The target was a DUF4332 domain-containing protein from Legionella.

Target sequence: MYKLSKLENIGVKFAALLLEAGIEDQEQLLDFCRLRNKRLELAQKTGINPKLIYKWTIEADLARITGIGGEYAELLQYCDIDSVQTLAVMDAEKLQQILEDENKKTKLVRHLPSLNQIETWIAQAKKLPPVVEK

Starting minibinder sequence: SSSVAAADVASLSPEEAARYIALMRRKLRRYAQTGDLGGDPEERNIELFLERQIPVFERLAARLSGEDEEYARRVLLVLRLFLPYARRERAAQ

The two are predicted to dock like this:
Amino acid sequence: MYKLSKLENIGVKFAALLLEAGIEDQEQLLDFCRLRNKRLELAQKTGINPKLIYKWTIEADLARITGIGGEYAELLQYCDIDSVQTLAVMDAEKLQQILEDENKKTKLVRHLPSLNQIETWIAQAKKLPPVVEK
Amino acid sequence: SSSVAAADVASLSPEEAARYIALMRRKLRRYAQTGDLGGDPEERNIELFLERQIPVFERLAARLSGEDEEYARRVLLVLRLFLPYARRERAAQ
């Protein structure tokens, strides 16, 4: 089952273009697209806007954290938490409130993460190296 | 028409199979970008076209090797991706 198509933020049209270019999941997307010149190469191959490829690359980066799926990764980005490094320095209770306030507007997730889940995310983020070139 | 039936896959030469894979890659890219497979009459029913082509590419991927097998496999995955979408779009009308 194709993992990119399960993420509402990618959509079936874009998932098909990525799959045809040889990118079958978020791990492959991150591995290829972590470098700016590779994002531009993929954009040329697929006709996809490179800014959109960058958005998906950030979401794949955040998804390195266990418990962060596509919907949570997109919600974090709407809250301007666009890197593992940014997440690593957040206060868990403040982040929970920020996510709640944003989700009231966007309705990106059905269930907000618990404080314990957020604490676990932050702990993981502190241990992960930055991998995405802006 | 230009499409291959599943029963005819075994009779394709390697060159014919490679050309058909390339053709299908172009049609599916066009469909992804524009919503249009092309002008062939059998492509008017997108759901049926996708359903008929899945077993074709299952057989191509099983039969071929190397780069041709990889591209046949990618086409198969794209066909499987689009079929439930085509069914949902038709049901919504």

Every structure here was computed, and every binding outcome was inferred from those structures rather than measured.

## Variant 1: V78L

The V78L variant's predicted grip on the target was far looser than that of the starting design, which remained the baseline. V78, on binder helix 4, had rested against the target's L19, but with leucine there the binder could not be placed reliably. Leucine is also hydrophobic, yet it is larger and branches farther from the backbone, so the trouble was probably one of fit.

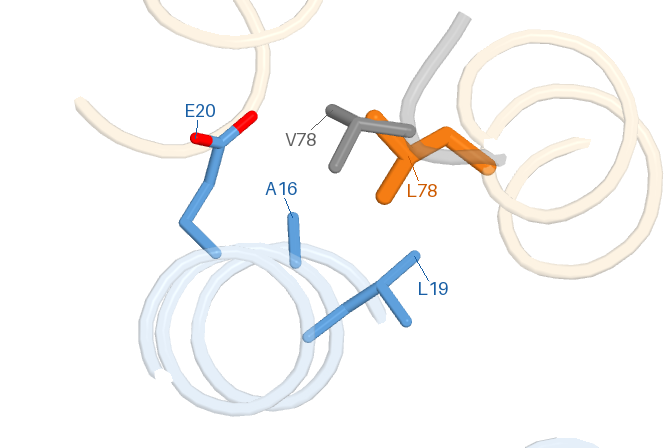
V78L near target A16, L19 and E20, with the old side chain in gray, the new one in orange and target residues in blue. These views use one predicted model apiece and draw its polar contacts as dashes; some don't hold up in repeat predictions, and the text doesn't count them.

## Variant 2: R74Y

R74Y, placed in the baseline, seemed strongly unfavorable to predicted binding and was dropped. Binder R74, on helix 4, had hydrogen-bonded to the backbone of target E20 and lain against target G22 in a loop. The variant had no convincing bound arrangement. A flexible arginine can reach a backbone carbonyl in ways that a rigid tyrosine ring presumably could not.

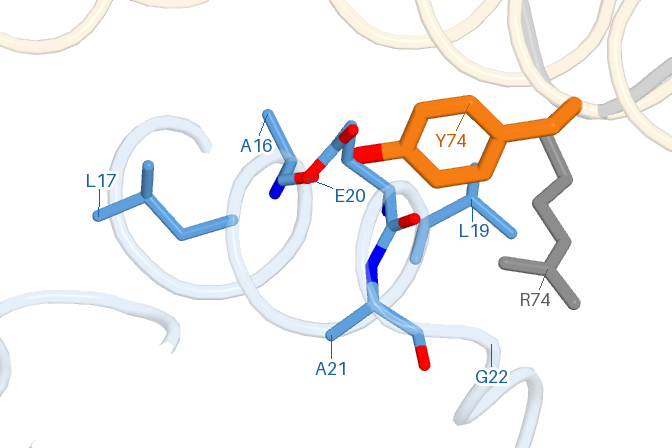
R74Y laid onto the earlier design's pose, near target residues including E20, A21 and G22.

## Variant 3: L77I

Under L77I, computed affinity went down sharply, and the baseline kept leucine. Binder L77 had met target L19 from helix 4, whereas isoleucine left the docking uncertain. The two side chains have the same atoms and differ in branching, which suggests that shape mattered here beyond hydrophobicity.

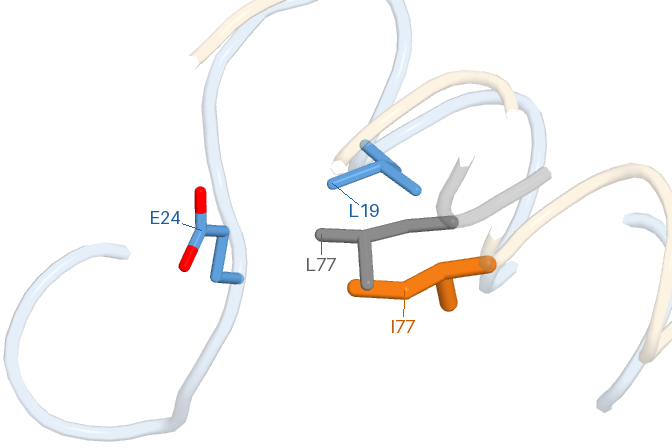
L77I beside target L19 and E24.

## Variant 4: E89R

The change was E89R, and the binder's modelled hold on the target became looser, so it was not kept. E89, late in binder helix 4, had no stable contact with the target, and the arginine variant gave no dependable complex. Reversing a charge can alter electrostatics within a helix or at a distance, but the contacts did not explain this result.

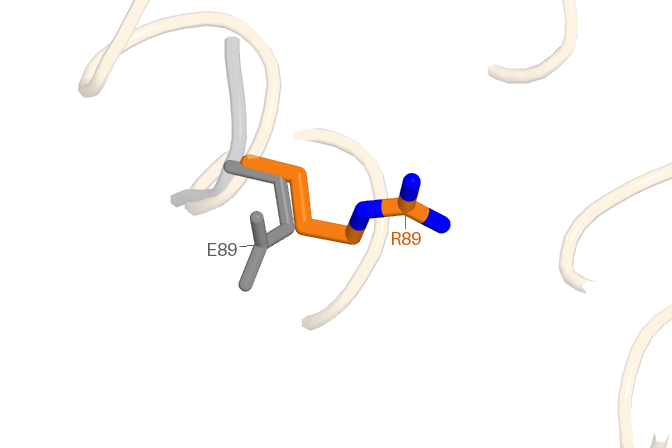
E89R, with no target residue close enough to be drawn.

## Variant 5: A32I

With A32I, binding was expected to increase relative to the baseline, and this variant became the new baseline. A32, on binder helix 2, had reached only target L17. Isoleucine kept that contact and extended to K13 and A16 on the target's helical surface, probably filling space that alanine's methyl group left open.

Elsewhere, binder R29 gained packing against target L17, and binder L77 against target E24. Binder R74 also came close to the like-charged target K45, a possible cost that did not cancel the gain.

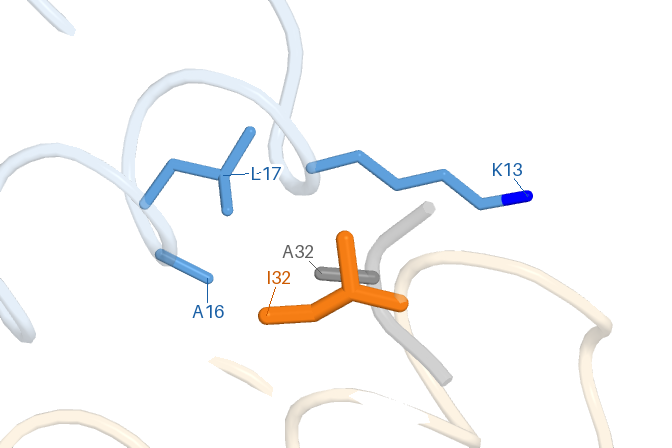
A32I beside target K13, A16 and L17.

## Variant 6: R74Y

On the baseline carrying I32, the R74Y variant's predicted grip was again far looser, and arginine stayed. Tyrosine removed the positive charge near target K45, but also the side chain that had bonded to the target's E20 backbone and covered G22. No trustworthy binding mode emerged. Those interactions apparently outweighed any relief from repulsion.

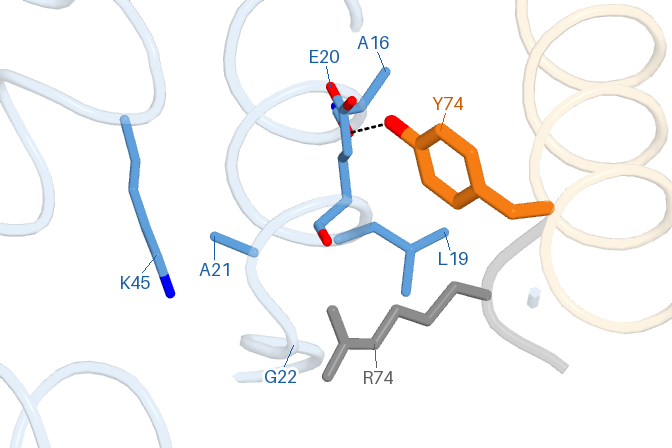
R74Y near target residues including E20, G22 and K45.

## Variant 7: F82S

Introduced into the baseline, F82S appeared highly unfavorable to modelled binding and was set aside. The ring of F82, on binder helix 4, had covered target V12 and A16. With serine, the binder's position became unclear. A small polar side chain was likely a poor substitute for a broad hydrophobic face over these nonpolar residues.

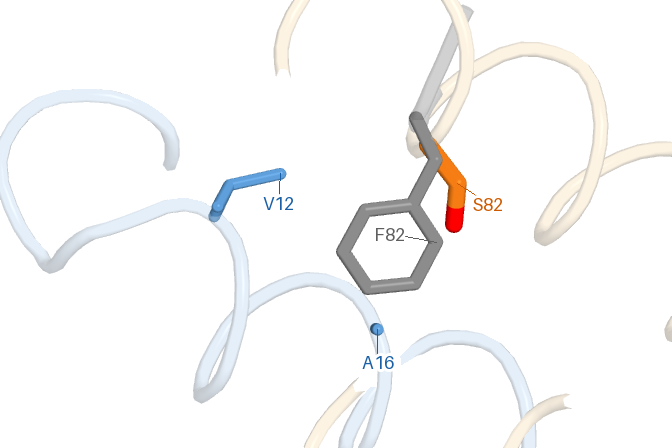
F82S laid onto the earlier design's pose, beside target V12 and A16.

## Variant 8: V78K

Under V78K, predicted affinity fell steeply, and valine was retained. Binder V78 had been in nonpolar contact with target L19, while the lysine variant had no well-defined place on the target. Lysine adds both length and a charge that is costly to bury. Together with V78L, this pointed to a snug hydrophobic site.

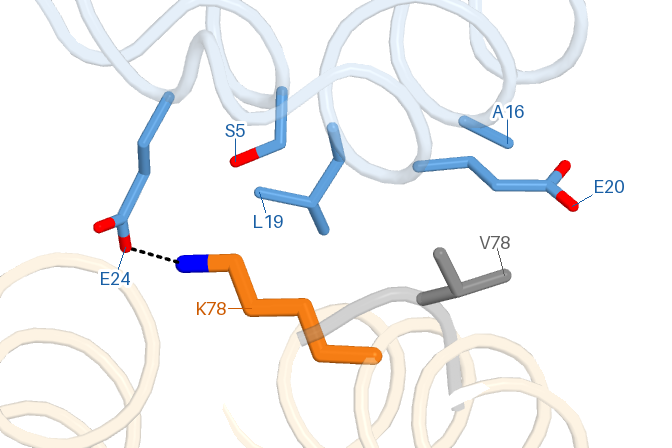
V78K near target residues including A16, L19 and E20.

## Variant 9: R74W

The mutation was R74W, and its computed effect was a much looser hold, leaving the baseline unchanged. No reliable complex replaced the one in which binder R74 met the target's E20 backbone and G22. Tryptophan can donate a hydrogen bond, as tyrosine can, so merely having a donor seemed insufficient. Arginine's reach, flexibility or charge may have been needed too.

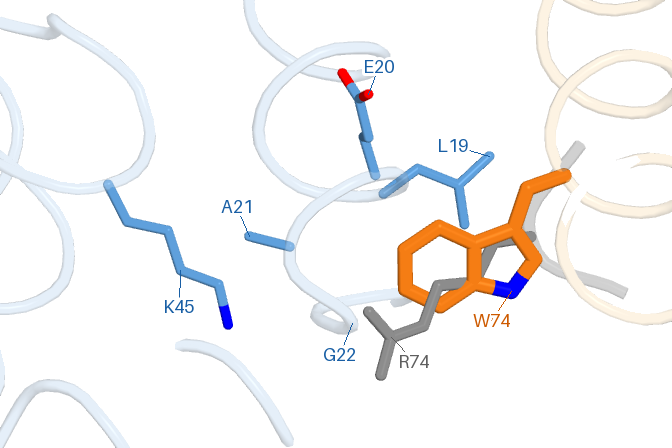
R74W near target L19, E20, A21, G22 and K45.

## Variant 10: S3L

Once S3L was introduced, binding was expected to increase, and the mutation joined A32I in the baseline. Position 3 lay in a loop near the binder's N-terminus, where neither serine nor leucine made lasting contact with the target. The close approach of binder R74 to target K45 disappeared, which might have eased repulsion. The contacts did not show how a mutation away from the interface could cause that.

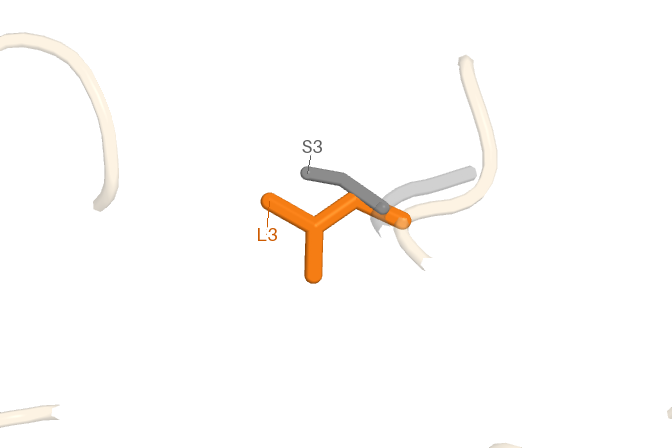
S3L, with no target residue near enough to appear.

## Variant 11: Y85E

The Y85E variant's predicted grip was tighter than before, so the baseline now carried S3L+A32I+Y85E. On binder helix 4, tyrosine and glutamate both leaned on target V12, and nearby binder L81 gained contact with target Y2. Glutamate can pack through its methylene groups while leaving its charge in water. That may have suited this site, although the benefit could also have come from the added packing by L81.

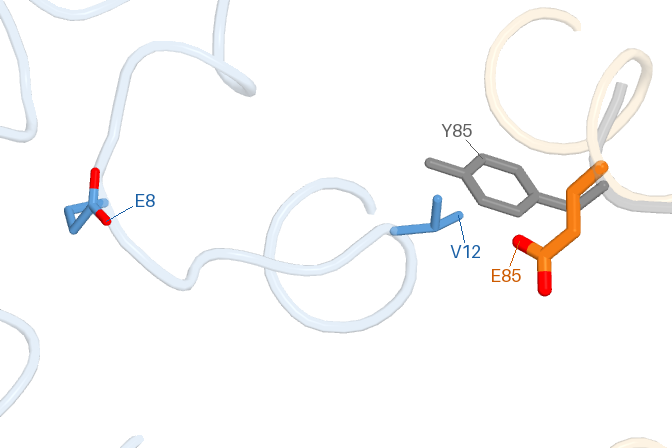
Y85E with target E8 and V12.

## Variant 12: I32A

Placed in this baseline, I32A seemed unfavorable to predicted binding, and isoleucine stayed. Returning binder position 32 to alanine preserved its contact with target L17 but lost A16, and binder R29 no longer lay against L17.

Binder R25 formed a salt bridge with target E20 and binder V78 reached target A16, while binder E70 approached the like-charged target E24. The added interactions apparently did not compensate, and the reversal supported the value of isoleucine in a second background.

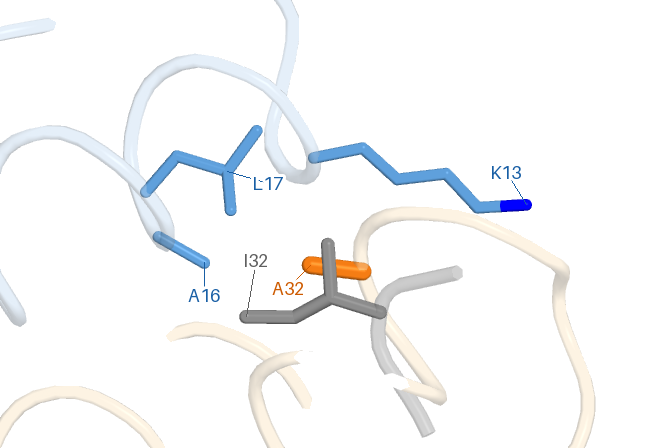
I32A beside target K13, A16 and L17.

## Variant 13: R29Y

Under R29Y, modelled affinity went down a long way, and the mutation was discarded. From binder helix 2, R29 had lain along target L17, formed a salt bridge with target E20 and hydrogen-bonded to the backbone of target K45. Tyrosine only grazed L17. Binder R25 picked up a salt bridge to E20 without rescuing the variant, suggesting that R29's value lay in combining packing, charge pairing and backbone recognition.

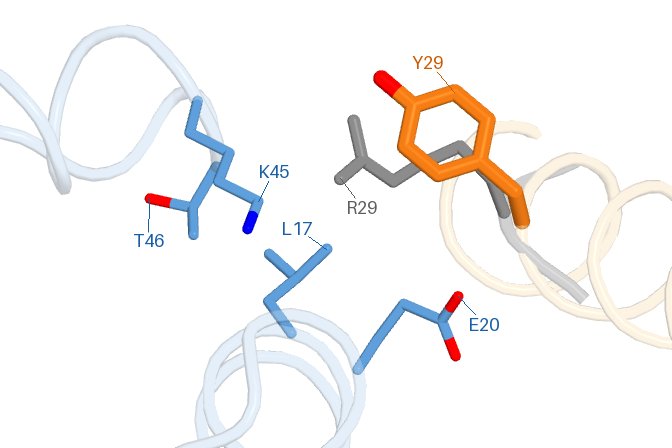
R29Y near target L17, E20, K45 and T46.

## Variant 14: V78A

The change was V78A, and the binder's predicted hold became far looser, so the baseline stood. Alanine removed the branches with which binder V78 had met target L19, and the docking was left unresolved. With smaller, larger and charged replacements all faring badly, valine appeared closely matched to the available space.

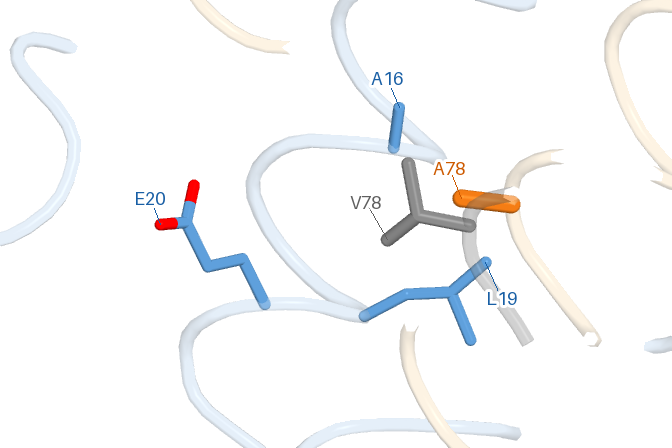
V78A beside target A16, L19 and E20.

## Variant 15: L81Y

With L81Y, binding was expected to decrease greatly relative to the baseline, which kept leucine. L81, on binder helix 4, had nestled among target Y2, V12, A15, A16 and L19. Tyrosine retained all but Y2, yet the effects spread along the helix.

Binder R73 lost its salt bridge to target E24, binder R74 its hydrogen bond to the target's E20 backbone, and binder L77 its contact with target L19. New packing appeared from R74 to target A21 and from binder V78 to E20. The larger ring probably shifted the helix enough to spoil its neighbors' interactions.

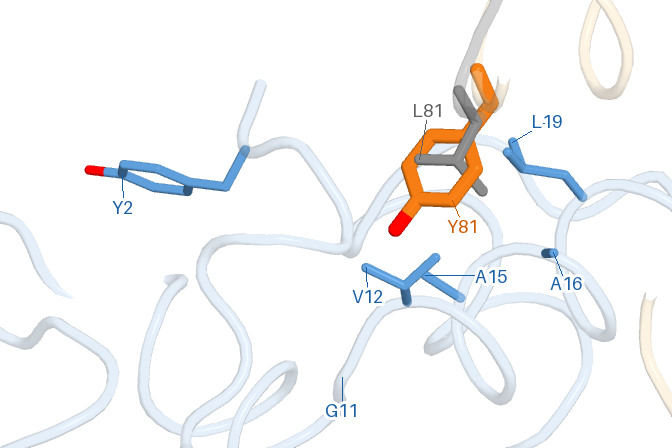
L81Y among target residues including Y2, V12, A15, A16 and L19.

## Variant 16: I32E

The I32E variant's computed grip was much looser than before, and it was not carried forward. Binder I32 had sat against target A16 and L17, whereas glutamate yielded no credible bound structure. Although target K13 was nearby, placing a carboxylate over those nonpolar residues likely cost more than any charge attraction could return.

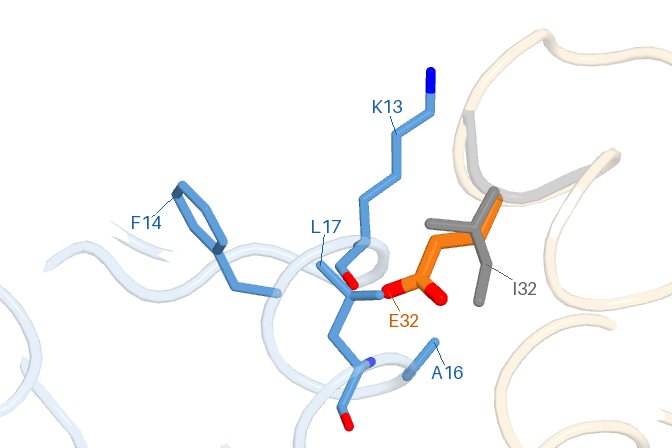
I32E laid onto the earlier design's pose, near target K13, F14, A16 and L17.

## Variant 17: I32W

I32W, set into the baseline, looked strongly unfavorable to predicted binding and was rejected. The fit of binder I32 against target A16 and L17 gave way to an uncertain placement of the whole binder. Tryptophan was probably too bulky, so the earlier gain from alanine to isoleucine did not mean that more hydrophobic volume would always help.

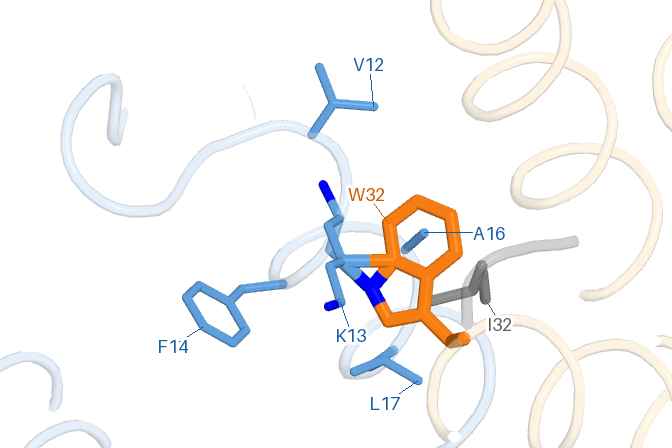
I32W near target residues including K13, A16 and L17.

## Variant 18: E85M

Under E85M, predicted affinity dropped sharply, and glutamate remained. Both side chains at binder position 85 touched target V12, and no other contact changed, so the contacts did not account for the loss. Since glutamate had also outperformed tyrosine, its charge or polarity may have mattered more here than hydrophobic surface.

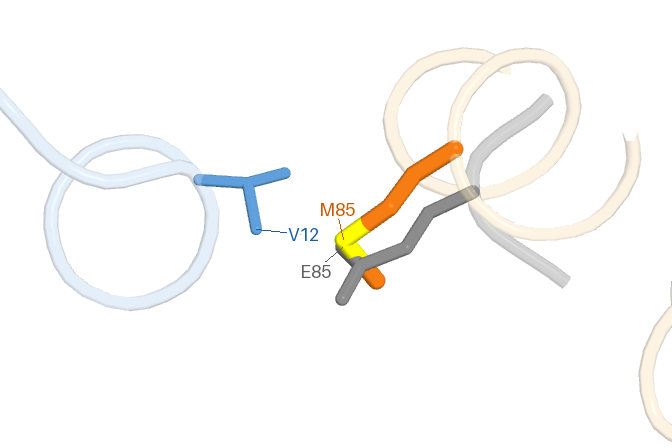
E85M beside target V12.

## The final design and the target's preferences

The best design was S3L+A32I+Y85E, which ranked far above the start in predicted binding and had a confidently modelled interface.

Final sequence: SSLVAAADVASLSPEEAARYIALMRRKLRRYIQTGDLGGDPEERNIELFLERQIPVFERLAARLSGEDEEYARRVLLVLRLFLPEARRERAAQ

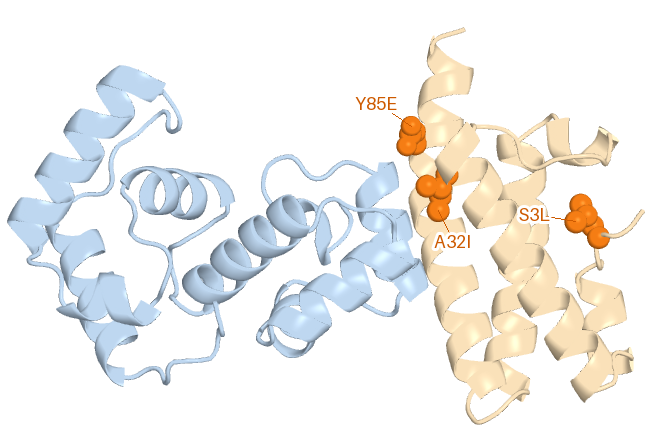
The whole final complex, with the target in pale blue, the binder in pale orange and the side chains that differ from the start as orange spheres.

The predictions favored closely fitted hydrophobic side chains over the target's helical patch of V12, A15, A16, L17 and L19. Binder helix 2 supplied the medium-sized, branched I32. Helix 4 supplied leucines at 77 and 81, a compact valine at 78 and an aromatic ring at 82.

Around this patch, the predictions favored arginines. Binder R29 paired with target E20 and reached the K45 backbone, while binder R74 bonded to the target's E20 backbone. Binder R73 paired with target E24, though it was never varied. Glutamate was preferred at binder position 85 and, away from the interface, so were L3 and E89, all for less certain reasons.

The binder changes to avoid, by these predictions, were aromatic rings at 29 or 74, excess bulk at 32, 78 or 81, smaller side chains at 32, 78 or 82, altered branching at 77, and charge at 32 or 78. Within the hydrophobic patch, even conservative mutations carried large predicted costs.